# Nanobody replacements at the surface of a CopG family regulator

The target is a CopG family transcriptional regulator from Bacillota, or possibly one domain of it: MITKSLKLDDSIVEDLELVVKGLNEKAGADIYDFSNVVRVAINQYLNSEIIKEIIESIRQRELGNRKDLLHASESSLSKDWLTPKEDKAWEHL

The starting binder is a nanobody: QVQLQESGGGLVQAGGSLRLSCAVSGISVSNANMYWYRQAPGKQRELVAIIFADGYLLYADSAKGRFTISRDNTKNTVYLQMDNLKPEDTAVYYCNALRDFREYWGQGTQVTVSS

Co-folded model of the target and the binder:
Amino acid sequence: MITKSLKLDDSIVEDLELVVKGLNEKAGADIYDFSNVVRVAINQYLNSEIIKEIIESIRQRELGNRKDLLHASESSLSKDWLTPKEDKAWEHL
Amino acid sequence: QVQLQESGGGLVQAGGSLRLSCAVSGISVSNANMYWYRQAPGKQRELVAIIFADGYLLYADSAKGRFTISRDNTKNTVYLQMDNLKPEDTAVYYCNALRDFREYWGQGTQVTVSS
Repeated sequence: MITKSLKLDDSIVEDLELVVKGLNEKAGADIYDFSNVVRVAINQYLNSEIIKEIIESIRQRELGNRKDLLHASESSLSKDWLTPKEDKAWEHL
Repeated sequence: QVQLQESGGGLVQAGGSLRLSCAVSGISVSNANMYWYRQAPGKQRELVAIIFADGYLLYADSAKGRFTISRDNTKNTVYLQMDNLKPEDTAVYYCNALRDFREYWGQGTQVTVSS
């Protein structure tokens, strides 16, 4: 488990504290706190279709980069690679 | 479409146990936040437990140490194991899901704990 810190604008913190209060009233119990309200939002965001597609796209590109590194170790024997050249162009992003 | 179906309710003596099941279709339980609520007659519906998409668990104070929420991703089912049941646990228990900021509700299953 990794701890990361971030700074939030005061108005965002105030709104999240209001969400904690409102969710506990709706829940009929004091089960929510600031941390798990943020966890709700992060889980919903990361599981959205758009974000899942972004994550998968990056993972696939990084796998391709590792394959290109393996093929590039043979580059001294082969000089006119067009297909690996296209793959490597994406590595500059 | 998304459907949630609770089962496993019934009549049980105080101190006994029940396991509730929530069979889910239309969404994956591993990609949603899953909740158990309960509502006793004449009372406000109250949240009992949460299992988040990432597997993190939360319990209401009334449930801690007695109830366990879990899921089986291969069966797409969420469970509530209820141990050491008390008469005040008598309620209709509802399964609830949050996916893409949309809520889905089951029909509920009755749990009755006799003294």

The site comprises a target loop around Ile31 and Tyr32, a helical stretch from Asn36 to Asn47, and Glu49 and Lys52 beyond it. Numbering is sequential along each chain, not by an antibody scheme, and replacements always refer to the binder. All structures and outcomes are computed predictions for the interface, not measurements. Each design is built on, and compared with, the best so far, called the baseline.

## The loops along the target helices

The first design combines Ala53Gly and Asp100Asn. Binder Ala53 rests on target Asn43, and the backbone of binder Asp100 hydrogen-bonds to target Gln44. Where these replacements are made, predicted affinity slips. No reliable binding geometry emerges, and neither change can be singled out.

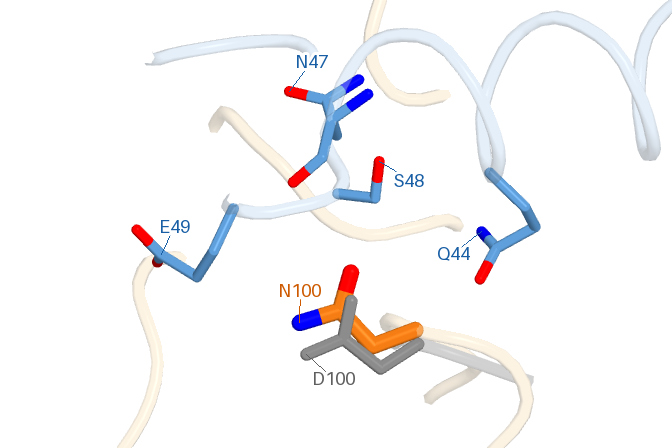
Asp100Asn, overlaid on the earlier pose near target Gln44 and Glu49, with the old side chain gray, the new one orange and target residues blue. Dashes in these pictures mark polar contacts in a single prediction; the text follows the consensus of the predictions, so the two can differ.

Asn31Tyr, Tyr56His and Leu58Met alter residues that respectively graze target Asn47 and Lys52, lie against target Arg39, and cover target Ile31 and Asn36. For this binder, the combination is predicted to hinder binding. Its placement is uncertain, so contacts offer no explanation.

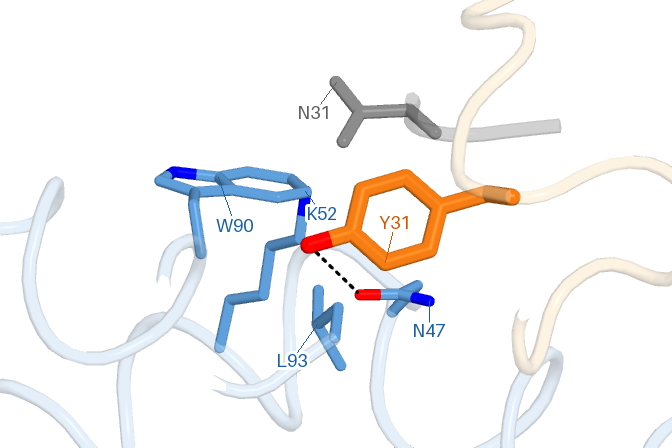
Asn31Tyr near target Asn47 and Lys52.

Tyr56Phe accompanies Arg99Tyr. Binder Tyr56 lies on target Arg39, while binder Arg99 hydrogen-bonds to the backbone of target Asn47 and forms a salt bridge with target Glu49, close to the like-charged target Lys52. Once both are in the sequence, expected affinity is higher, and this design becomes the baseline. Phe56 keeps the Arg39 contact, and Tyr99 hydrogen-bonds to Glu49. Relief of repulsion from Lys52 may outweigh the lost salt bridge, although neither replacement is tested alone.

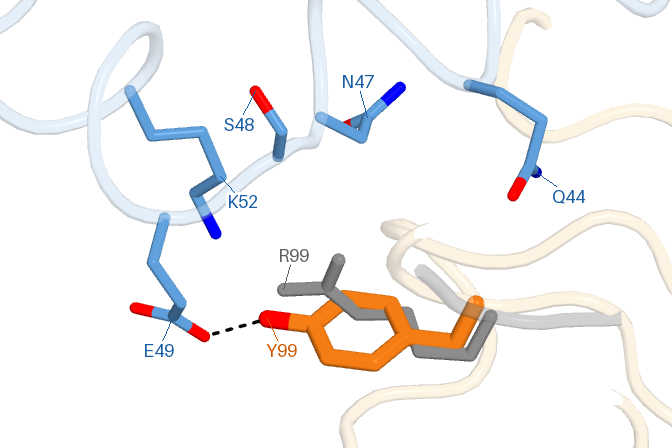
Arg99Tyr among target Asn47, Glu49 and Lys52.

## CDR2 and its neighbours

Ile50Val shortens a side chain that sits against target Ile31 and Tyr32. With it in place, the modelled binder engages the target far worse than the baseline does. The complex is no longer well defined, suggesting that one methylene group matters for filling this hydrophobic patch.

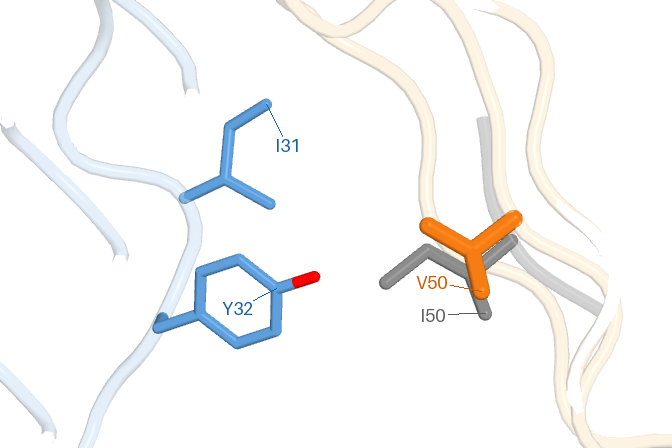
Ile50Val beside target Ile31 and Tyr32.

Ser30Thr changes a residue at the fringe of target Asn47, and Leu58Tyr one that contacts target Ile31 and Asn36. As for this pair, the binder ends up binding much worse in the prediction. No dependable pose results. A rigid ring may fit poorly at 58, but Thr30 could also contribute.

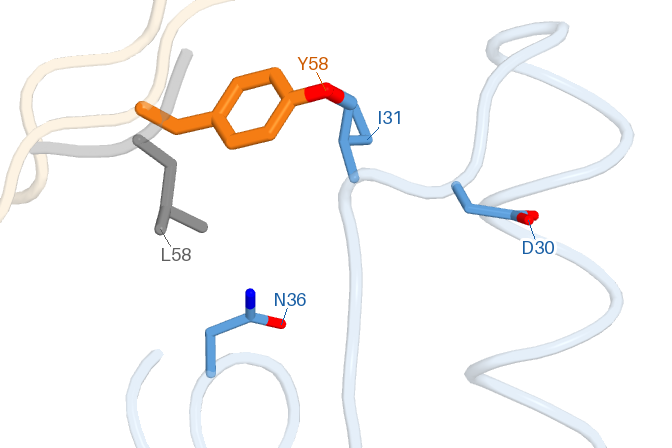
Leu58Tyr near target Ile31 and Asn36.

Ile50Tyr and Leu58Pro replace two aliphatic residues that share target Ile31 and also reach target Tyr32 and Asn36, respectively. Where both are made, computed affinity falls steeply. The binder cannot be placed with confidence, plausibly because tyrosine crowds the patch while proline distorts the binder's strand.

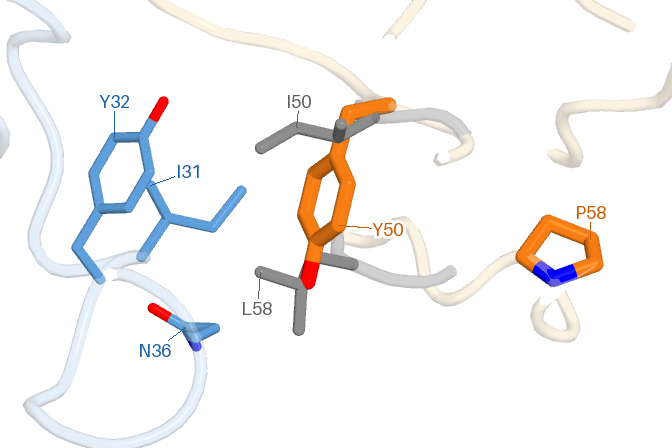
Ile50Tyr and Leu58Pro, overlaid on the earlier pose by target Ile31, Tyr32 and Asn36.

The next design carries Asp54Ser, Tyr59Trp and Asp100Ala. Binder Asp54 forms a salt bridge with target Arg39 and a backbone hydrogen bond to target Asn43. Binder Tyr59 brushes target Ile31, and the Asp100 backbone bonds to target Gln44. The set is predicted to hinder binding severely, leaving the geometry unresolved. Serine cannot supply the charge that complements Arg39, which is one possible cause among the three changes.

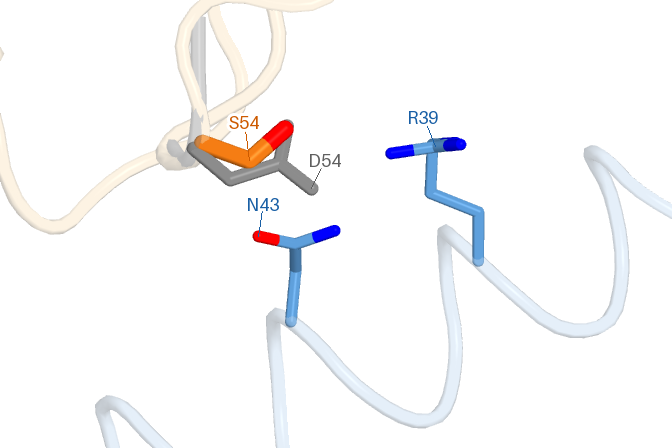
Asp54Ser, overlaid on the earlier pose by target Arg39 and Asn43.

Ala53Val, at the contact with target Asn43, is paired with Leu58Pro, over target Ile31 and Asn36. Once these are in the sequence, expected affinity is much lower, with no trustworthy pose. Both designs containing Pro58 fare badly, which casts suspicion on it without clearing Val53.

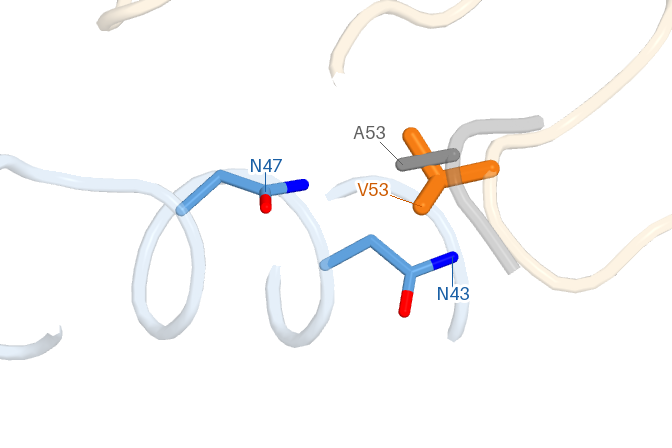
Ala53Val near target Asn43 and Asn47.

Asn31Lys and Leu58Ile follow. In this baseline, binder Asn31 touches target Asn47 and hydrogen-bonds to target Lys52, while Leu58 still meets target Ile31 and Asn36. With this pair, modelled engagement is far weaker, and the orientation is uncertain. Lys31 would bring positive charge toward Lys52, and isoleucine's branching near the backbone may alter the fit at 58.

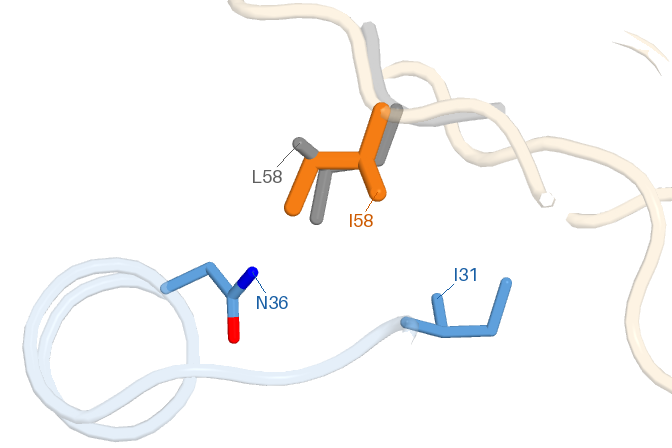
Leu58Ile beside target Ile31 and Asn36.

## CDR1 and CDR3 around target Gln44 to Lys52

Asn31Tyr returns, now with Leu98Trp. Binder Asn31 contacts target Asn47 and Lys52, and binder Leu98 lies against target Gln44 and bonds to it through its backbone. As for this design, it is predicted to bind better, and both replacements are carried forward. Tyr31 rests on Asn47 and Lys52, and Trp98 on Gln44. Binder Tyr99 gains a hydrogen bond to target Lys52 and packing against target Glu49, and binder Asp54 gains a hydrogen bond to target Asn43. Broader aromatic contact may compensate for the losses: the backbone bonds from binder residues 98, 100 and 101 to Gln44, and the salt bridge from binder Glu103 to target Lys26.

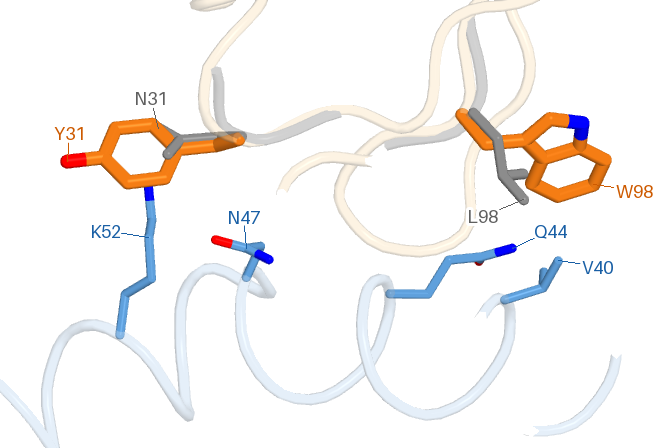
Asn31Tyr and Leu98Trp with target Val40, Gln44, Asn47 and Lys52.

Leu58Tyr, Trp98Asn and Tyr99Glu alter the contacts with target Ile31 and Asn36, target Gln44, and target Glu49 and Lys52, respectively. Where all three are made, predicted affinity drops sharply, and no convincing complex forms in the model. Two aromatic surfaces disappear, and Glu99 may be repelled by Glu49.

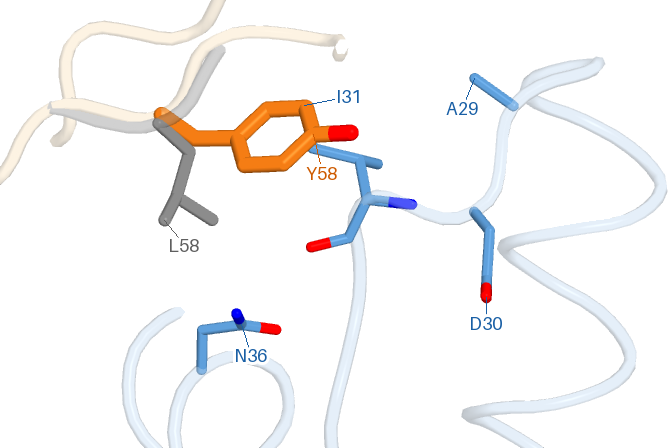
Leu58Tyr, overlaid on the earlier pose near target Ile31 and Asn36.

Tyr35Met changes a residue in marginal contact with target Tyr32 and Val40, while Trp98Tyr changes the ring on target Gln44. For this binder, the pair is expected to hinder binding greatly. The pose is unreliable, so reduced coverage of Gln44 cannot be distinguished from a loss of support at 35.

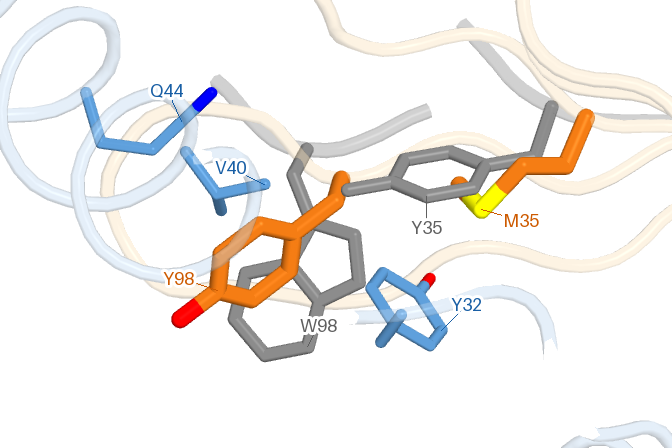
Trp98Tyr and Tyr35Met near target Tyr32, Val40 and Gln44.

Asp100Asn now appears alone. In this baseline, binder Asp100 lies against target Glu49 and hydrogen-bonds to its backbone. Once asparagine is in the sequence, computed affinity is far lower, and the binder has no well-defined position. A carboxylate may accept the backbone hydrogen bond better than an amide does, or help hold CDR3 in shape.

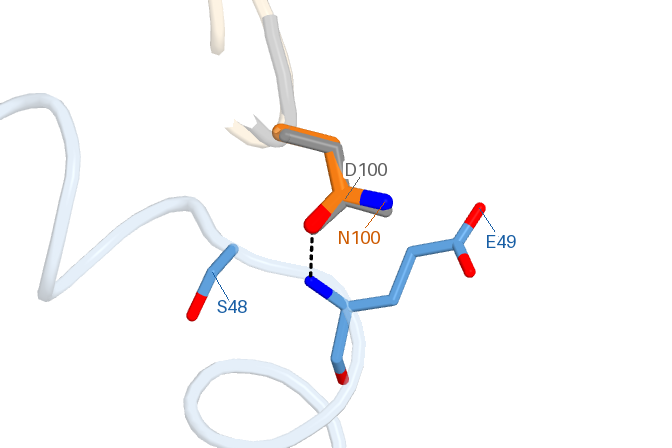
Asp100Asn beside target Ser48 and Glu49.

## The face around target Arg39 and Asn43, and its flanks

Tyr31Trp, Asp54Gln and Phe56Tyr come together. Binder Tyr31 covers target Asn47 and Lys52, Asp54 bonds to target Arg39 and Asn43, and Phe56 lies on that arginine. With these replacements, predicted engagement is much poorer than the baseline's, and no pose is reliable. As with Ser54, loss of the charge facing Arg39 is a plausible but unisolated cause.

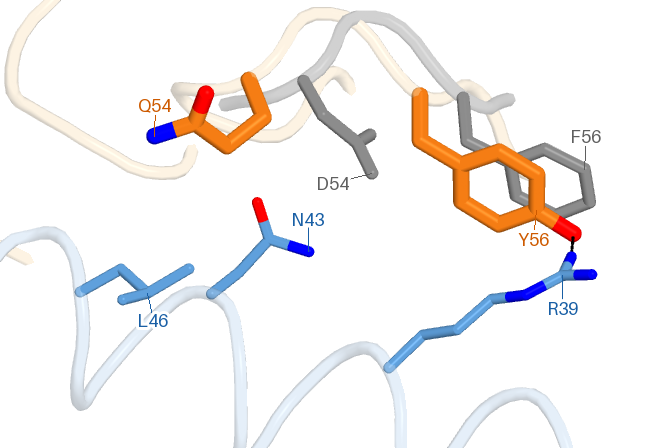
Asp54Gln and Phe56Tyr near target Arg39 and Asn43.

Tyr31Asn reverts the residue on target Asn47 and Lys52, and Ala53Pro changes the one on target Asn43. As for this pair, modelled binding ends up far worse. The arrangement is uncertain, though losing the ring at 31 may contribute.

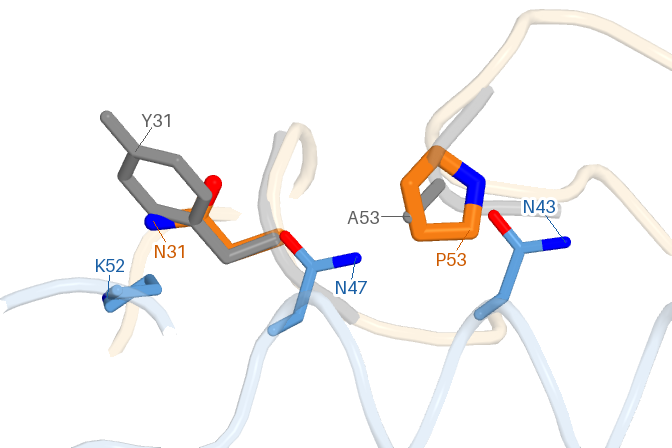
Ala53Pro and Tyr31Asn with target Asn43, Asn47 and Lys52.

Phe52Tyr and Phe56Gly alter two rings that contact target Arg39, the first also touching target Val40. Where both are made, expected affinity falls markedly, and docking is poorly defined. Glycine would leave Arg39 less covered, while the added hydroxyl at 52 may lack room.

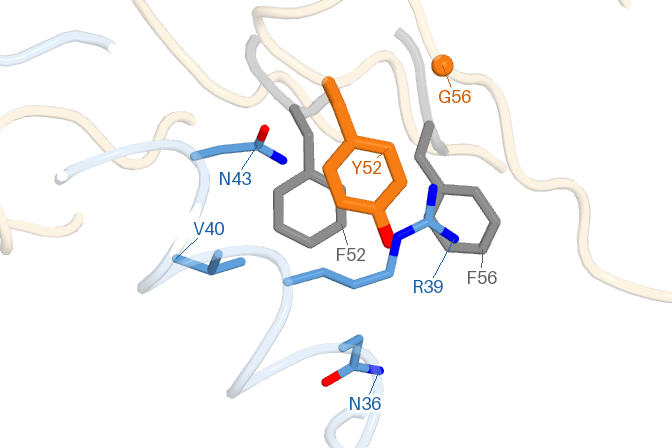
Phe52Tyr and Phe56Gly near target Arg39 and Val40.

Phe52Val alone replaces the ring on target Arg39 and Val40. For this binder, it is predicted to help binding, and it enters the baseline. Val52 contacts target Asn43, and binder Asn33 gains a hydrogen bond to the backbone of target Val40. The smaller side chain probably lets the helix settle more closely against the binder.

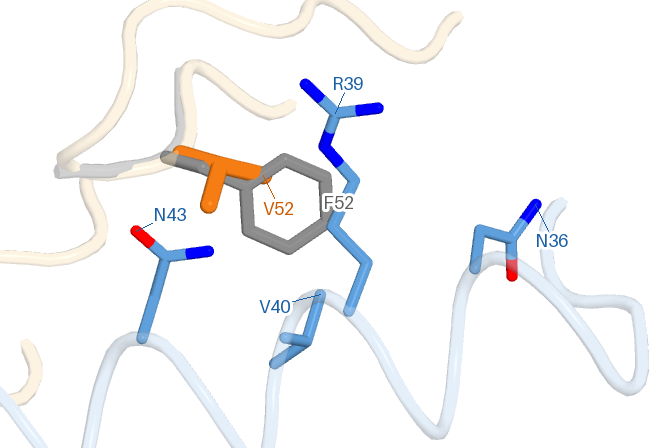
Phe52Val among target Arg39, Val40 and Asn43.

Ala53Pro, Phe56His and Leu58Met are then combined. Binder Ala53 now only skims target Asn43 and Asn47, Phe56 lies on target Arg39, and Leu58 meets target Ile31 and Asn36. Once all three are in the sequence, computed affinity is higher, and they are kept. Pro53 packs against both asparagines, and His56 retains Arg39. Met58 adds target Tyr32 and Val40 to its contacts, and binder Val52 also reaches Val40. Fuller packing is the likely benefit. Each replacement appeared earlier in a poorer design, so its value may depend on the surrounding residues.

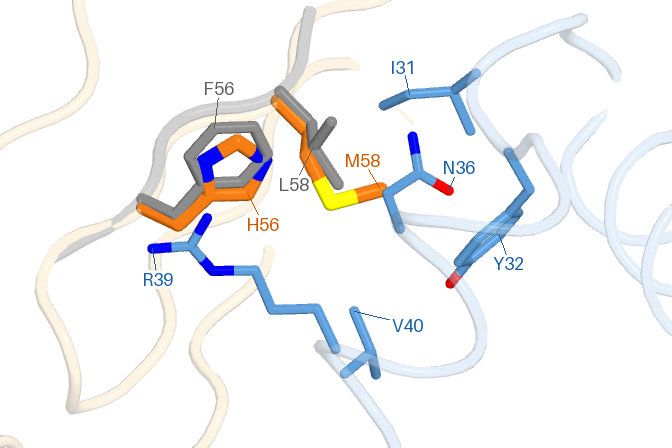
Leu58Met and Phe56His with target Ile31, Tyr32, Asn36, Arg39 and Val40.

Tyr31Met and Tyr99Lys replace the ring on target Asn47 and Lys52 and the ring that hydrogen-bonds to target Glu49 and Lys52. With both in place, predicted engagement is far worse than the baseline's. Met31 retains only Lys52. Lys99 forms a salt bridge with Glu49 and bonds to the Asn47 backbone, much as Arg99 did. However, binder Asp100 now lies close to the like-charged Glu49, and binder Phe101 loses target Ser48. The salt bridge apparently cannot offset these changes.

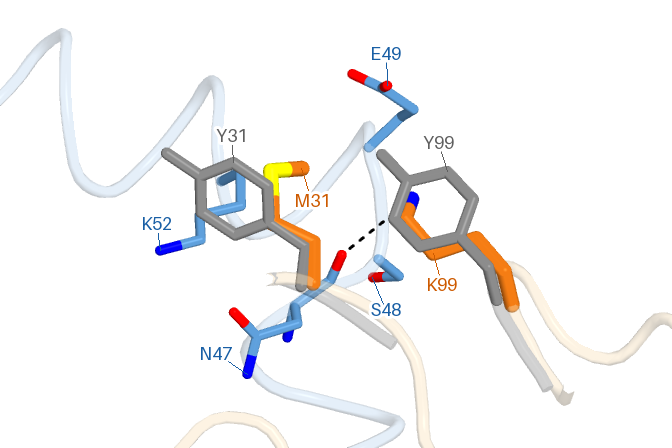
Tyr99Lys and Tyr31Met near target Asn47, Glu49 and Lys52.

## What the target wants from a binder

The best design carries Asn31Tyr, Phe52Val, Ala53Pro, Tyr56His, Leu58Met, Leu98Trp and Arg99Tyr. It has a confidently modelled interface and is predicted to bind far better than the starting nanobody.

Its sequence is: QVQLQESGGGLVQAGGSLRLSCAVSGISVSYANMYWYRQAPGKQRELVAIIVPDGHLMYADSAKGRFTISRDNTKNTVYLQMDNLKPEDTAVYYCNAWYDFREYWGQGTQVTVSS

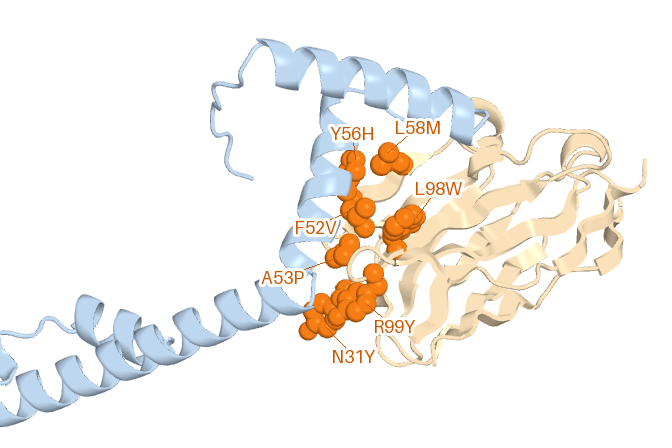
The final complex, with the target pale blue, the binder pale orange and side chains that differ from the start as orange spheres.

The predictions favor aliphatic coverage of target Ile31 and Tyr32 by binder Leu47, Ile50 and a flexible Met58. Along the helix, they favor compact Val52 and Pro53 against target Asn43, with an acidic residue at 54 and a ring at 56 facing target Arg39. Further along, they favor aromatic residues: binder Trp98 and Phe101 on target Gln44, Tyr31 on target Asn47 and Lys52, and a neutral Tyr99 that hydrogen-bonds to both target Glu49 and Lys52. Binder Asp100 supplies a hydrogen bond to the Glu49 backbone.

Single replacements argue against shortening Ile50, exchanging Asp100 for asparagine, or keeping phenylalanine's bulk at 52. With less certainty, because other changes accompany them, the predictions also disfavor proline or tyrosine at 58, loss of the charge at 54, smaller residues in place of Trp98, and charged side chains at 31 or 99.